# Mutating a nanobody against UPF0102 protein CLDAP_39830

The target is UPF0102 protein CLDAP_39830, from Chloroflexota: MKTQDSRKQLGRAGEEMAVRALQEAGLTIVTRNWRCQAGEVDIVAQECAPDFVHGGAIRTWLVFVEVRTRRGFAYGAALESITPRKAAKMREVAHHYVQALGWNGPWRIDVVGIQMDVQGRLLSIEHIRHAVGDE

The starting nanobody, numbered sequentially along its chain: DVQLVESGGGLVQAGGSLGLSCAASGTSFNLDLMGWYRQAPGKQREMVATSARRGRTFYADSAKGRFTISRDNAKNTVYLQMNSLKPEDTAVYYCNYIEPLLLGPPEEYWGQGTQVTVSS

Backbone model:
């Protein structure tokens, strides 16, 4: 019971840190913990950035963010590779949101990795844009 | 209102260099994305380089290695240093900045443009 509560508290702390990092990087938070029949996405945000498929025009990107949080150094970094199955799930959830919103603009999936020490103090935050490719 | 003041265009021989600058003035906006675009005769306007206030930069493939965007945030000014110029770099160069809108196309503000002509 206490271990499960600690994991939930770790996840909440990591998500809050990710929100602040995204906002400091200039992204706007649209919604959090959005669910559909295909799964859940931690954060939906937006960012103005070039769209190189369209000649570098600055567009509003819809950004789906997976937050990954690790405490301590017992296992690899928070930004370990995304499995093909997880990537496919993330794309499926994003497609549901894009369709539900009627979004006609560009969109992408990012990962935010949060590393904490054993006391829960922040060691690093890394934001990987376009972390999941098409397909 | 925010106004963009461009300078630095002109005629230069191929292989030469030219520096452009663009200062934003007016009311207090948070000017995050500023950049340079160009339009050659008969072609669509295309991005050359874009700079975010927090240090991110973006370059078109045609500009990488030859052009450098930089900014002075205290002066709300963006610069484009163009080296190893080629005749195909001949265009009107426009400065812009972007104001975000929630879940919609951003608002774009443009300068009047400055001509860069590269002779062979």
């Amino acid at each position: 019971m206490k271990t499960q509560d600690s994991r939930k508290q770790l996840g909440r702390a990591g998500e809050e840190m990710a929100v602040r990092a995204l906002q400091e990087a200039g992204l706007t938070i649209v919604t959090r913990n959005w669910r559909c029949q295909a799964g859940e996405v931690d954060i939906v945000a937006q960012e103005c950035a070039p769209d190189f498929v369209h000649g570098g025009a600055i567009r509003t990107w819809l950004v789906f963010v997976e937050v990954r949080t690790r405490r301590g150094f017992a296992y690899g970094a928070a930004l370990e590779s995304i499995t093909p199955r997880k990537a496919a799930k993330m794309r499926e959830v994003a497609h549901h949101y894009v369709q539900a919103l009627g979004w006609n603009g560009p969109w992408r999936i990012d990962v935010v990795g949060i590393q904490m020490d054993v006391q829960g103090r922040l060691l690093s935050i890394e934001h990987i844009r376009h972390a999941v490719g098409d397909e | 209102d925010v106004q963009l003041v461009e300078s630095g265009g002109g005629l230069v021989q191929a292989g030469g260099s030219l520096g452009l600058s663009c200062a934003a003035s007016g009311t207090s906006f948070n000017l995050d994305l500023m950049g340079w675009y160009r339009q050659a005769p008969g072609k669509q306007r295309e991005m050359v380089a874009t700079s975010a206030r927090r240090g991110r930069t973006f370059y078109a493939d045609s500009a990488k290695g030859r052009f450098t965007i930089s900014r002075d945030n205290a002066k709300n000014t963006v610069y484009l240093q163009m080296n190893s110029l080629k005749p195909e770099d001949t265009a009107v160069y426009y400065c812009n900045y972007i104001e975000p809108l929630l879940l919609g196309p951003p608002e774009e503000y443009w300068g009047q443009g400055t001509q860069v002509t590269v002779s062979s």

All structures and binding outcomes described here are computed predictions, not measurements.

1. What happens when the starting nanobody, our first template, takes T50L in CDR2 and L103A in CDR3? Result: the variant ranks far lower, and no reliable complex is predicted. Binder T50 only grazes target I58, whereas binder L103 rests on target V30, L101 and W103 and hydrogen-bonds through its backbone to target Q46. Alanine probably leaves that hydrophobic patch uncovered, although the larger side chain at 50 may also contribute.

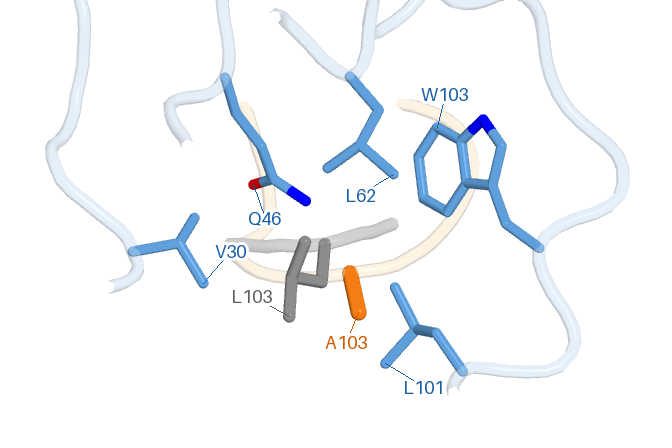
Binder mutation L103A, with the old side chain in gray, the new one in orange, and target V30, Q46, L62, L101 and W103 in blue. Each close-up shows one of several predicted models, with close polar atoms joined by dashes; the text follows the consensus of the predictions, so the two can differ.

2. How does the template respond to R54A and F58Y, both in CDR2? Result: computed binding goes up, and this variant becomes the template. Binder A54 keeps the contact with target A25 but gives up arginine's packing and hydrogen bond to target E24. Binder Y58 still lies on target P50 and now engages F52 too. Elsewhere, binder R56 loses its salt bridge to target E47, and binder P106 leaves target R59. The wider aromatic contact may outweigh these losses, but neither mutation is tested alone.

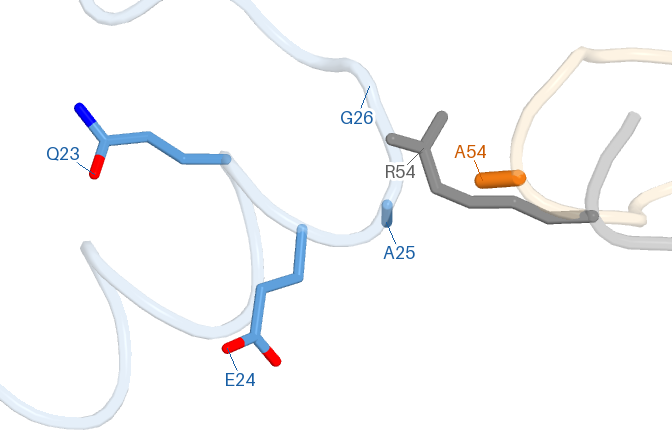
Binder mutation R54A beside target Q23, E24, A25 and G26.

3. What about Y59D in CDR2 together with L103F in CDR3? Result: the modelled interaction gets much weaker. Binder position 59 hardly reaches target F52 before or after. Binder F103 retains target V30, L101 and the backbone hydrogen bond to Q46, but loses W103, while binder L102 settles against target Q46. A flat ring may fit this patch less well than branched leucine.

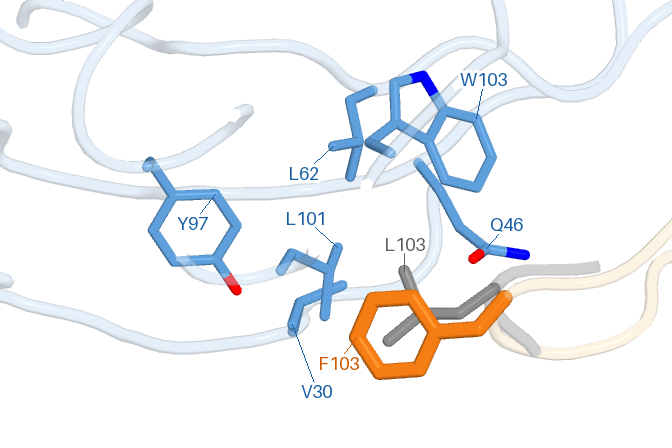
Binder mutation L103F among target V30, Q46, L62, Y97, L101 and W103.

4. Suppose CDR1 takes L33F and CDR2 takes Y58R: what follows? Result: this variant ranks far below the template, with no dependable binding mode. In the template, binder L33 sits against target C48 and I58, and binder Y58 against target P50 and F52. Both surfaces are nonpolar, so crowding at the first or a charge at the second could be responsible.

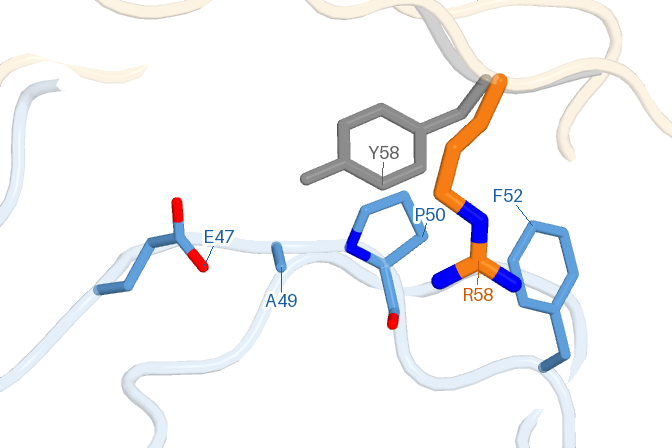
Binder mutation Y58R, overlaid on the template's pose, near target E47, A49, P50 and F52.

5. What do the CDR2 mutations R56D and Y59L do? Result: the pair is predicted to be strongly deleterious, and the nanobody cannot be placed with confidence. Binder R56 lies close to target R129, so aspartate might seem a way to turn repulsion into attraction. Yet the arginines also pack together, which a short side chain may be unable to reproduce. Binder Y59 only brushes target F52, though it could help support the nanobody's own fold.

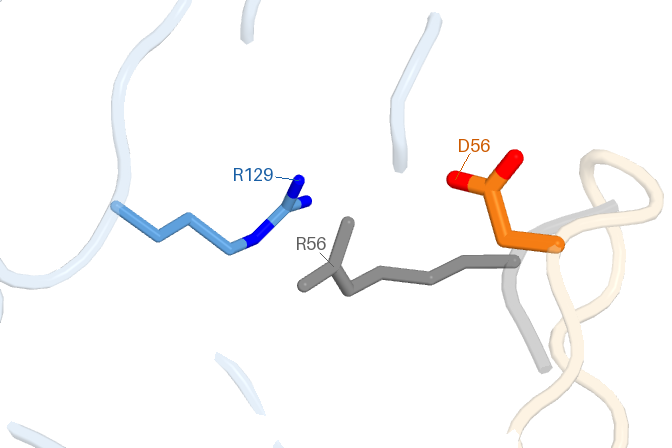
Binder mutation R56D, overlaid on the template's pose, with target R129.

6. Where do Y58F in CDR2 and L102I in CDR3 leave the design? Result: computed binding goes down sharply. Binder F58 holds target P50 but lets go of F52, and the salt bridge from binder R56 to target E47 returns. Binder I102 packs against target T28, where leucine merely skimmed T28, V30 and Q46. The lost F52 contact may matter, but these modest shifts do not explain so large a drop.

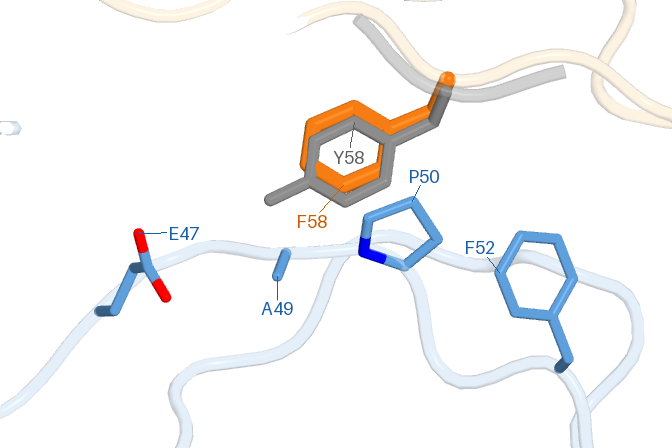
Binder mutation Y58F next to target E47, A49, P50 and F52.

7. What comes of changing neighbors in CDR3, with L102S and L103M? Result: the variant ranks much lower, and its position on the target is uncertain. Binder L102 has little contact to lose, while binder L103 covers target V30, L101 and W103. Methionine is hydrophobic too, but its flexible, unbranched chain may fill that space poorly. Serine could also loosen the loop.

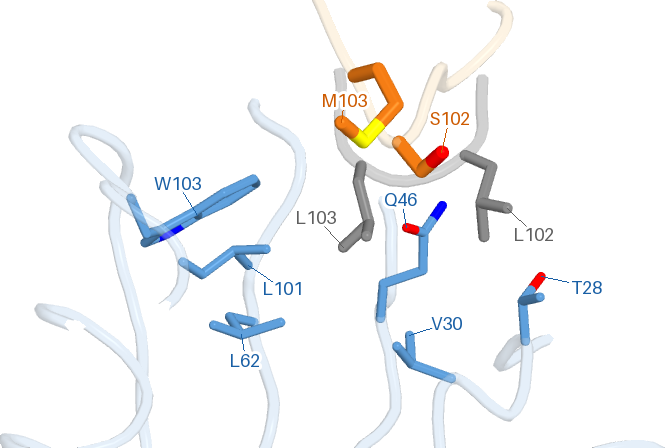
Binder mutations L102S and L103M, overlaid on the template's pose, with target T28, V30, Q46, L101 and W103.

8. How do two aromatic residues fare, L33W in CDR1 and R56Y in CDR2? Result: the modelled interaction becomes far weaker. Binder W33 keeps leucine's contacts with target C48 and I58, adds A49 and P50, and hydrogen-bonds to the C48 backbone. However, binder framework residue M47 loses target P50, and binder Y56 scarcely reaches target A25 or arginine's former partner, R129. Tryptophan may be gaining its contacts at a neighbor's expense.

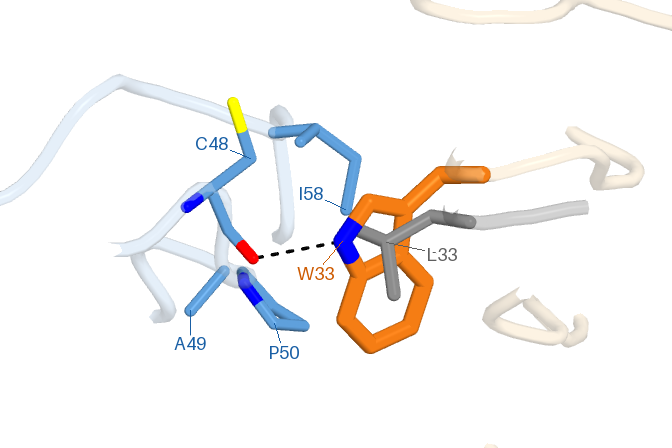
Binder mutation L33W with target C48, A49, P50 and I58.

9. What is the effect of M34I in CDR1 combined with Y58F in CDR2? Result: computed binding falls steeply, and no trustworthy complex emerges. Binder M34 has no persistent target contact, so any effect there is probably indirect, perhaps through the nanobody's core. Removing the hydroxyl of binder Y58 may again cost the contact with target F52, but the contacts alone do not account for the size of the loss.

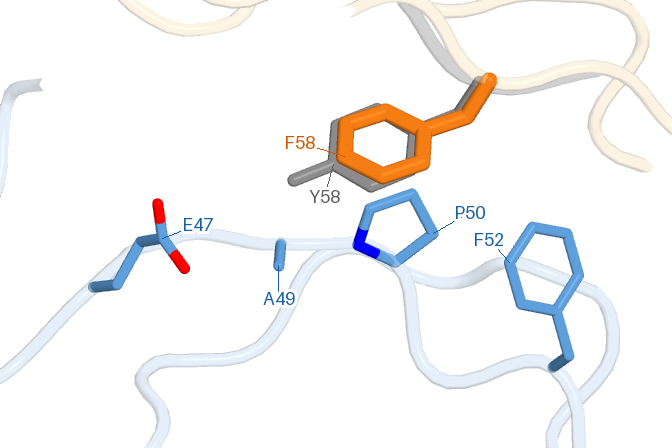
Binder mutation Y58F, overlaid on the template's pose, beside target E47, A49, P50 and F52.

10. And if L33I in CDR1 is paired with Y59D in CDR2? Result: the variant ranks lower. Binder I33 meets target C48 and I58 just as leucine does, and binder position 59 loses only a faint contact with target F52, so the contacts say little about the cause. Variant 3 also carries Y59D and falls further, which suggests that L103F is less well tolerated than L33I.

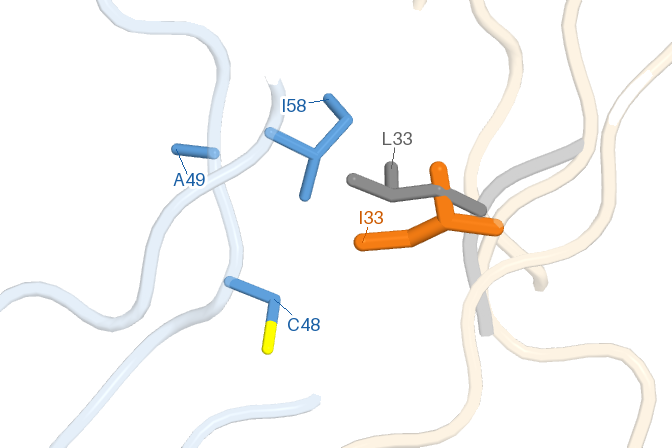
Binder mutation L33I near target C48, A49 and I58.

11. What should we expect from L102E and L103T in CDR3? Result: together they are predicted to be highly deleterious, leaving no well-defined complex. Glutamate puts a charge where binder L102 lightly meets target T28, V30 and Q46. Threonine is shorter and more polar than binder L103, and probably cannot span target V30, L101 and W103. Either could undermine this largely nonpolar contact.

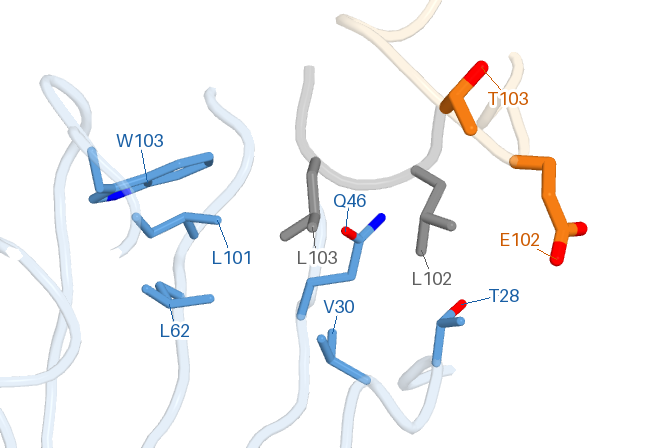
Binder mutations L102E and L103T, overlaid on the template's pose, among target T28, V30, Q46, L101 and W103.

12. How does the same loop take L101R and L102F? Result: the modelled interaction gets stronger, and both mutations join R54A and F58Y in the template. Binder R101 preserves the hydrogen bond to target Q46, which uses the binder's backbone and so need not depend on leucine. Binder F102 lies against target T28 and V30, which leucine only grazed. That fuller packing is a plausible source of the gain, though a contribution from arginine cannot be excluded.

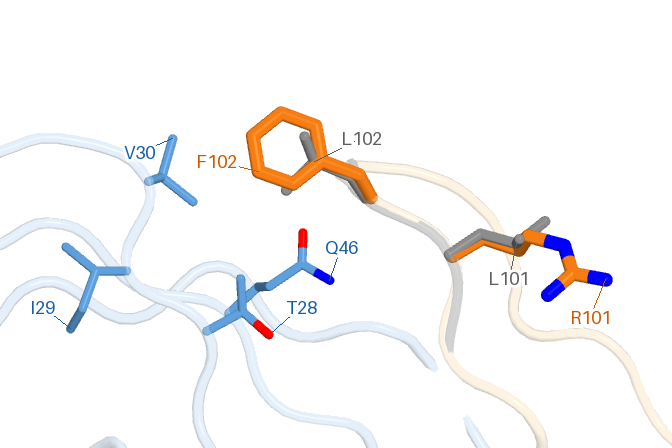
Binder mutations L101R and L102F beside target T28, I29, V30 and Q46.

13. What do Y58F in CDR2 and N96V in CDR3 do to this template? Result: computed binding goes down. Binder F58 keeps target P50 and trades F52 for A49, while binder V96 loses asparagine's slight contact with target I58. Binder R56 regains its salt bridge to target E47 but nears the like charge of R108, and binder P106 returns to target R59. Binder framework residues Y37 and M47 lose, respectively, their hydrogen bond and packing with target G56. The losses around that target loop may outweigh the gains.

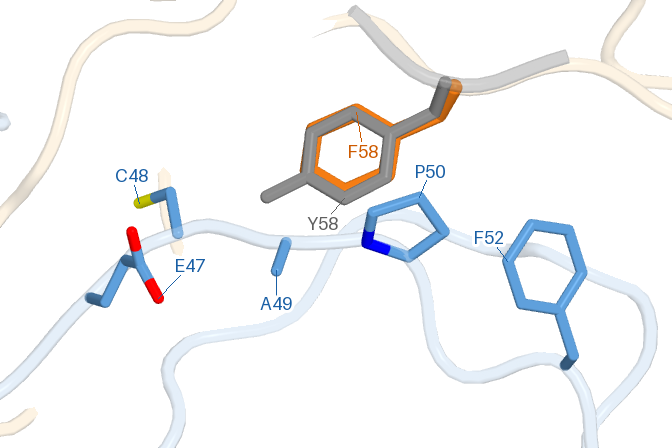
Binder mutation Y58F with target E47, C48, A49, P50 and F52.

14. What follows from R56H in CDR2 and L103R in CDR3? Result: the variant ranks far lower, with no credible placement on the target. Histidine should ease repulsion from target R129, but may forfeit the packing that binder R56 provides there. Arginine at binder position 103 would bring a charge to target V30, L101 and W103, where shedding its water is likely to be costly.

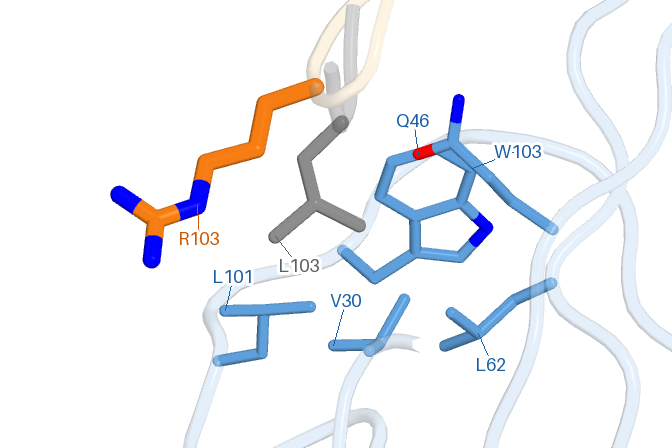
Binder mutation L103R, overlaid on the template's pose, near target V30, Q46, L62, L101 and W103.

15. How about L33E in CDR1 with Y58I in CDR2? Result: the modelled interaction weakens greatly, and the bound arrangement is unresolved. In this template, binder L33 contacts target C48, A49 and I58, whose side chains offer glutamate no countercharge. Isoleucine at binder position 58 is nonpolar, but probably lacks the reach of tyrosine across target P50 and F52.

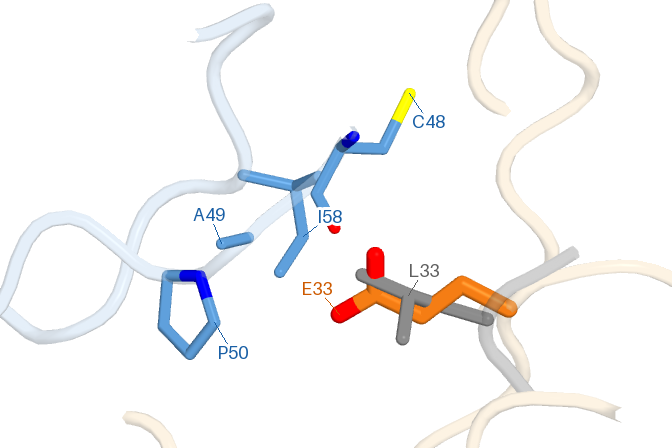
Binder mutation L33E, overlaid on the template's pose, with target C48, A49, P50 and I58.

16. What happens with N96R and L103K, both in CDR3? Result: the combination is predicted to be severely deleterious, and no reliable complex is found. Binder N96 only just reaches target I58, and a long, charged arginine may fit badly there. Lysine at binder position 103 offers a hydrocarbon stem, but its charged tip probably suits target V30, L101 and W103 poorly.

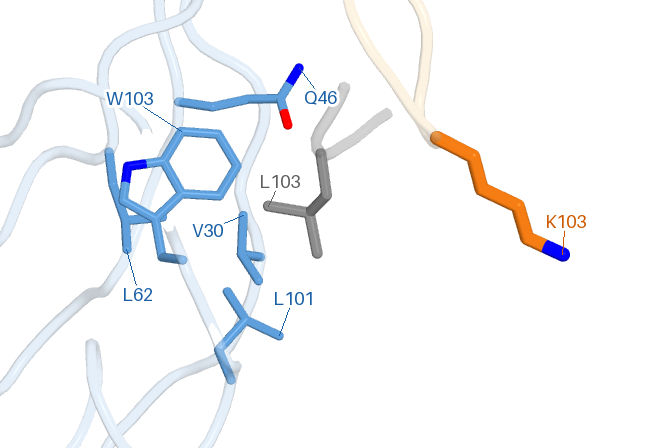
Binder mutation L103K, overlaid on the template's pose, among target V30, Q46, L62, L101 and W103.

The best design is variant 12, which carries R54A, F58Y, L101R and L102F. It ranks far higher than the starting nanobody, and its interface is predicted with confidence.

Its sequence is: DVQLVESGGGLVQAGGSLGLSCAASGTSFNLDLMGWYRQAPGKQREMVATSARAGRTYYADSAKGRFTISRDNAKNTVYLQMNSLKPEDTAVYYCNYIEPRFLGPPEEYWGQGTQVTVSS

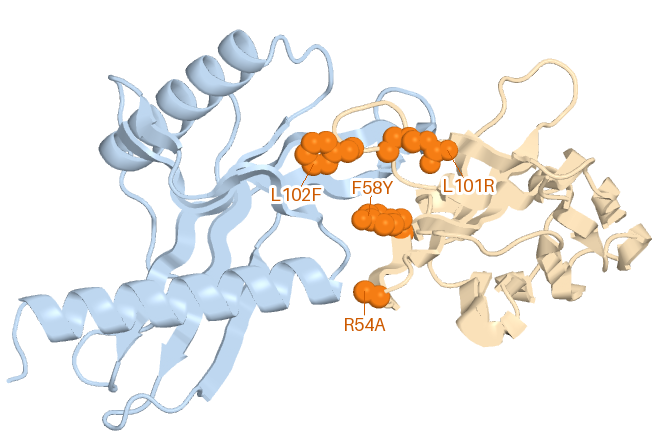
The whole final complex, with the target in pale blue, the binder in pale orange and the side chains that differ from the start as orange spheres.

What, then, does this target want from a binder? Because the mutations come in pairs, preferences at single positions are inferences. In CDR3, the predictions favor leucine at 103 against target V30, L101 and W103, and phenylalanine at 102 over target T28 and V30. The loop's backbone hydrogen-bonds to target Q46 and T60, and arginine is accommodated at binder position 101.

Around target C48 and I58, the predictions favor medium-sized nonpolar side chains, with binder L33 supported by I98, P100 and P106. They also favor tyrosine at binder position 58, spanning target P50 and F52, while binder Y37 and M47 hold the target loop at G55 and G56. Alanine suffices at binder position 54, and arginine remains preferred at 56 despite the like charge of target R129.

The predictions argue against replacing binder L103, even with another hydrophobic residue, against charge or aromatic bulk at 33, and against giving up Y58. Variants that alter binder M34, Y59 or N96 also rank lower, although these residues make little or no target contact. The favored design combines closely fitted nonpolar packing with backbone hydrogen bonds, and an added salt bridge or a larger side chain is no guarantee of stronger predicted binding.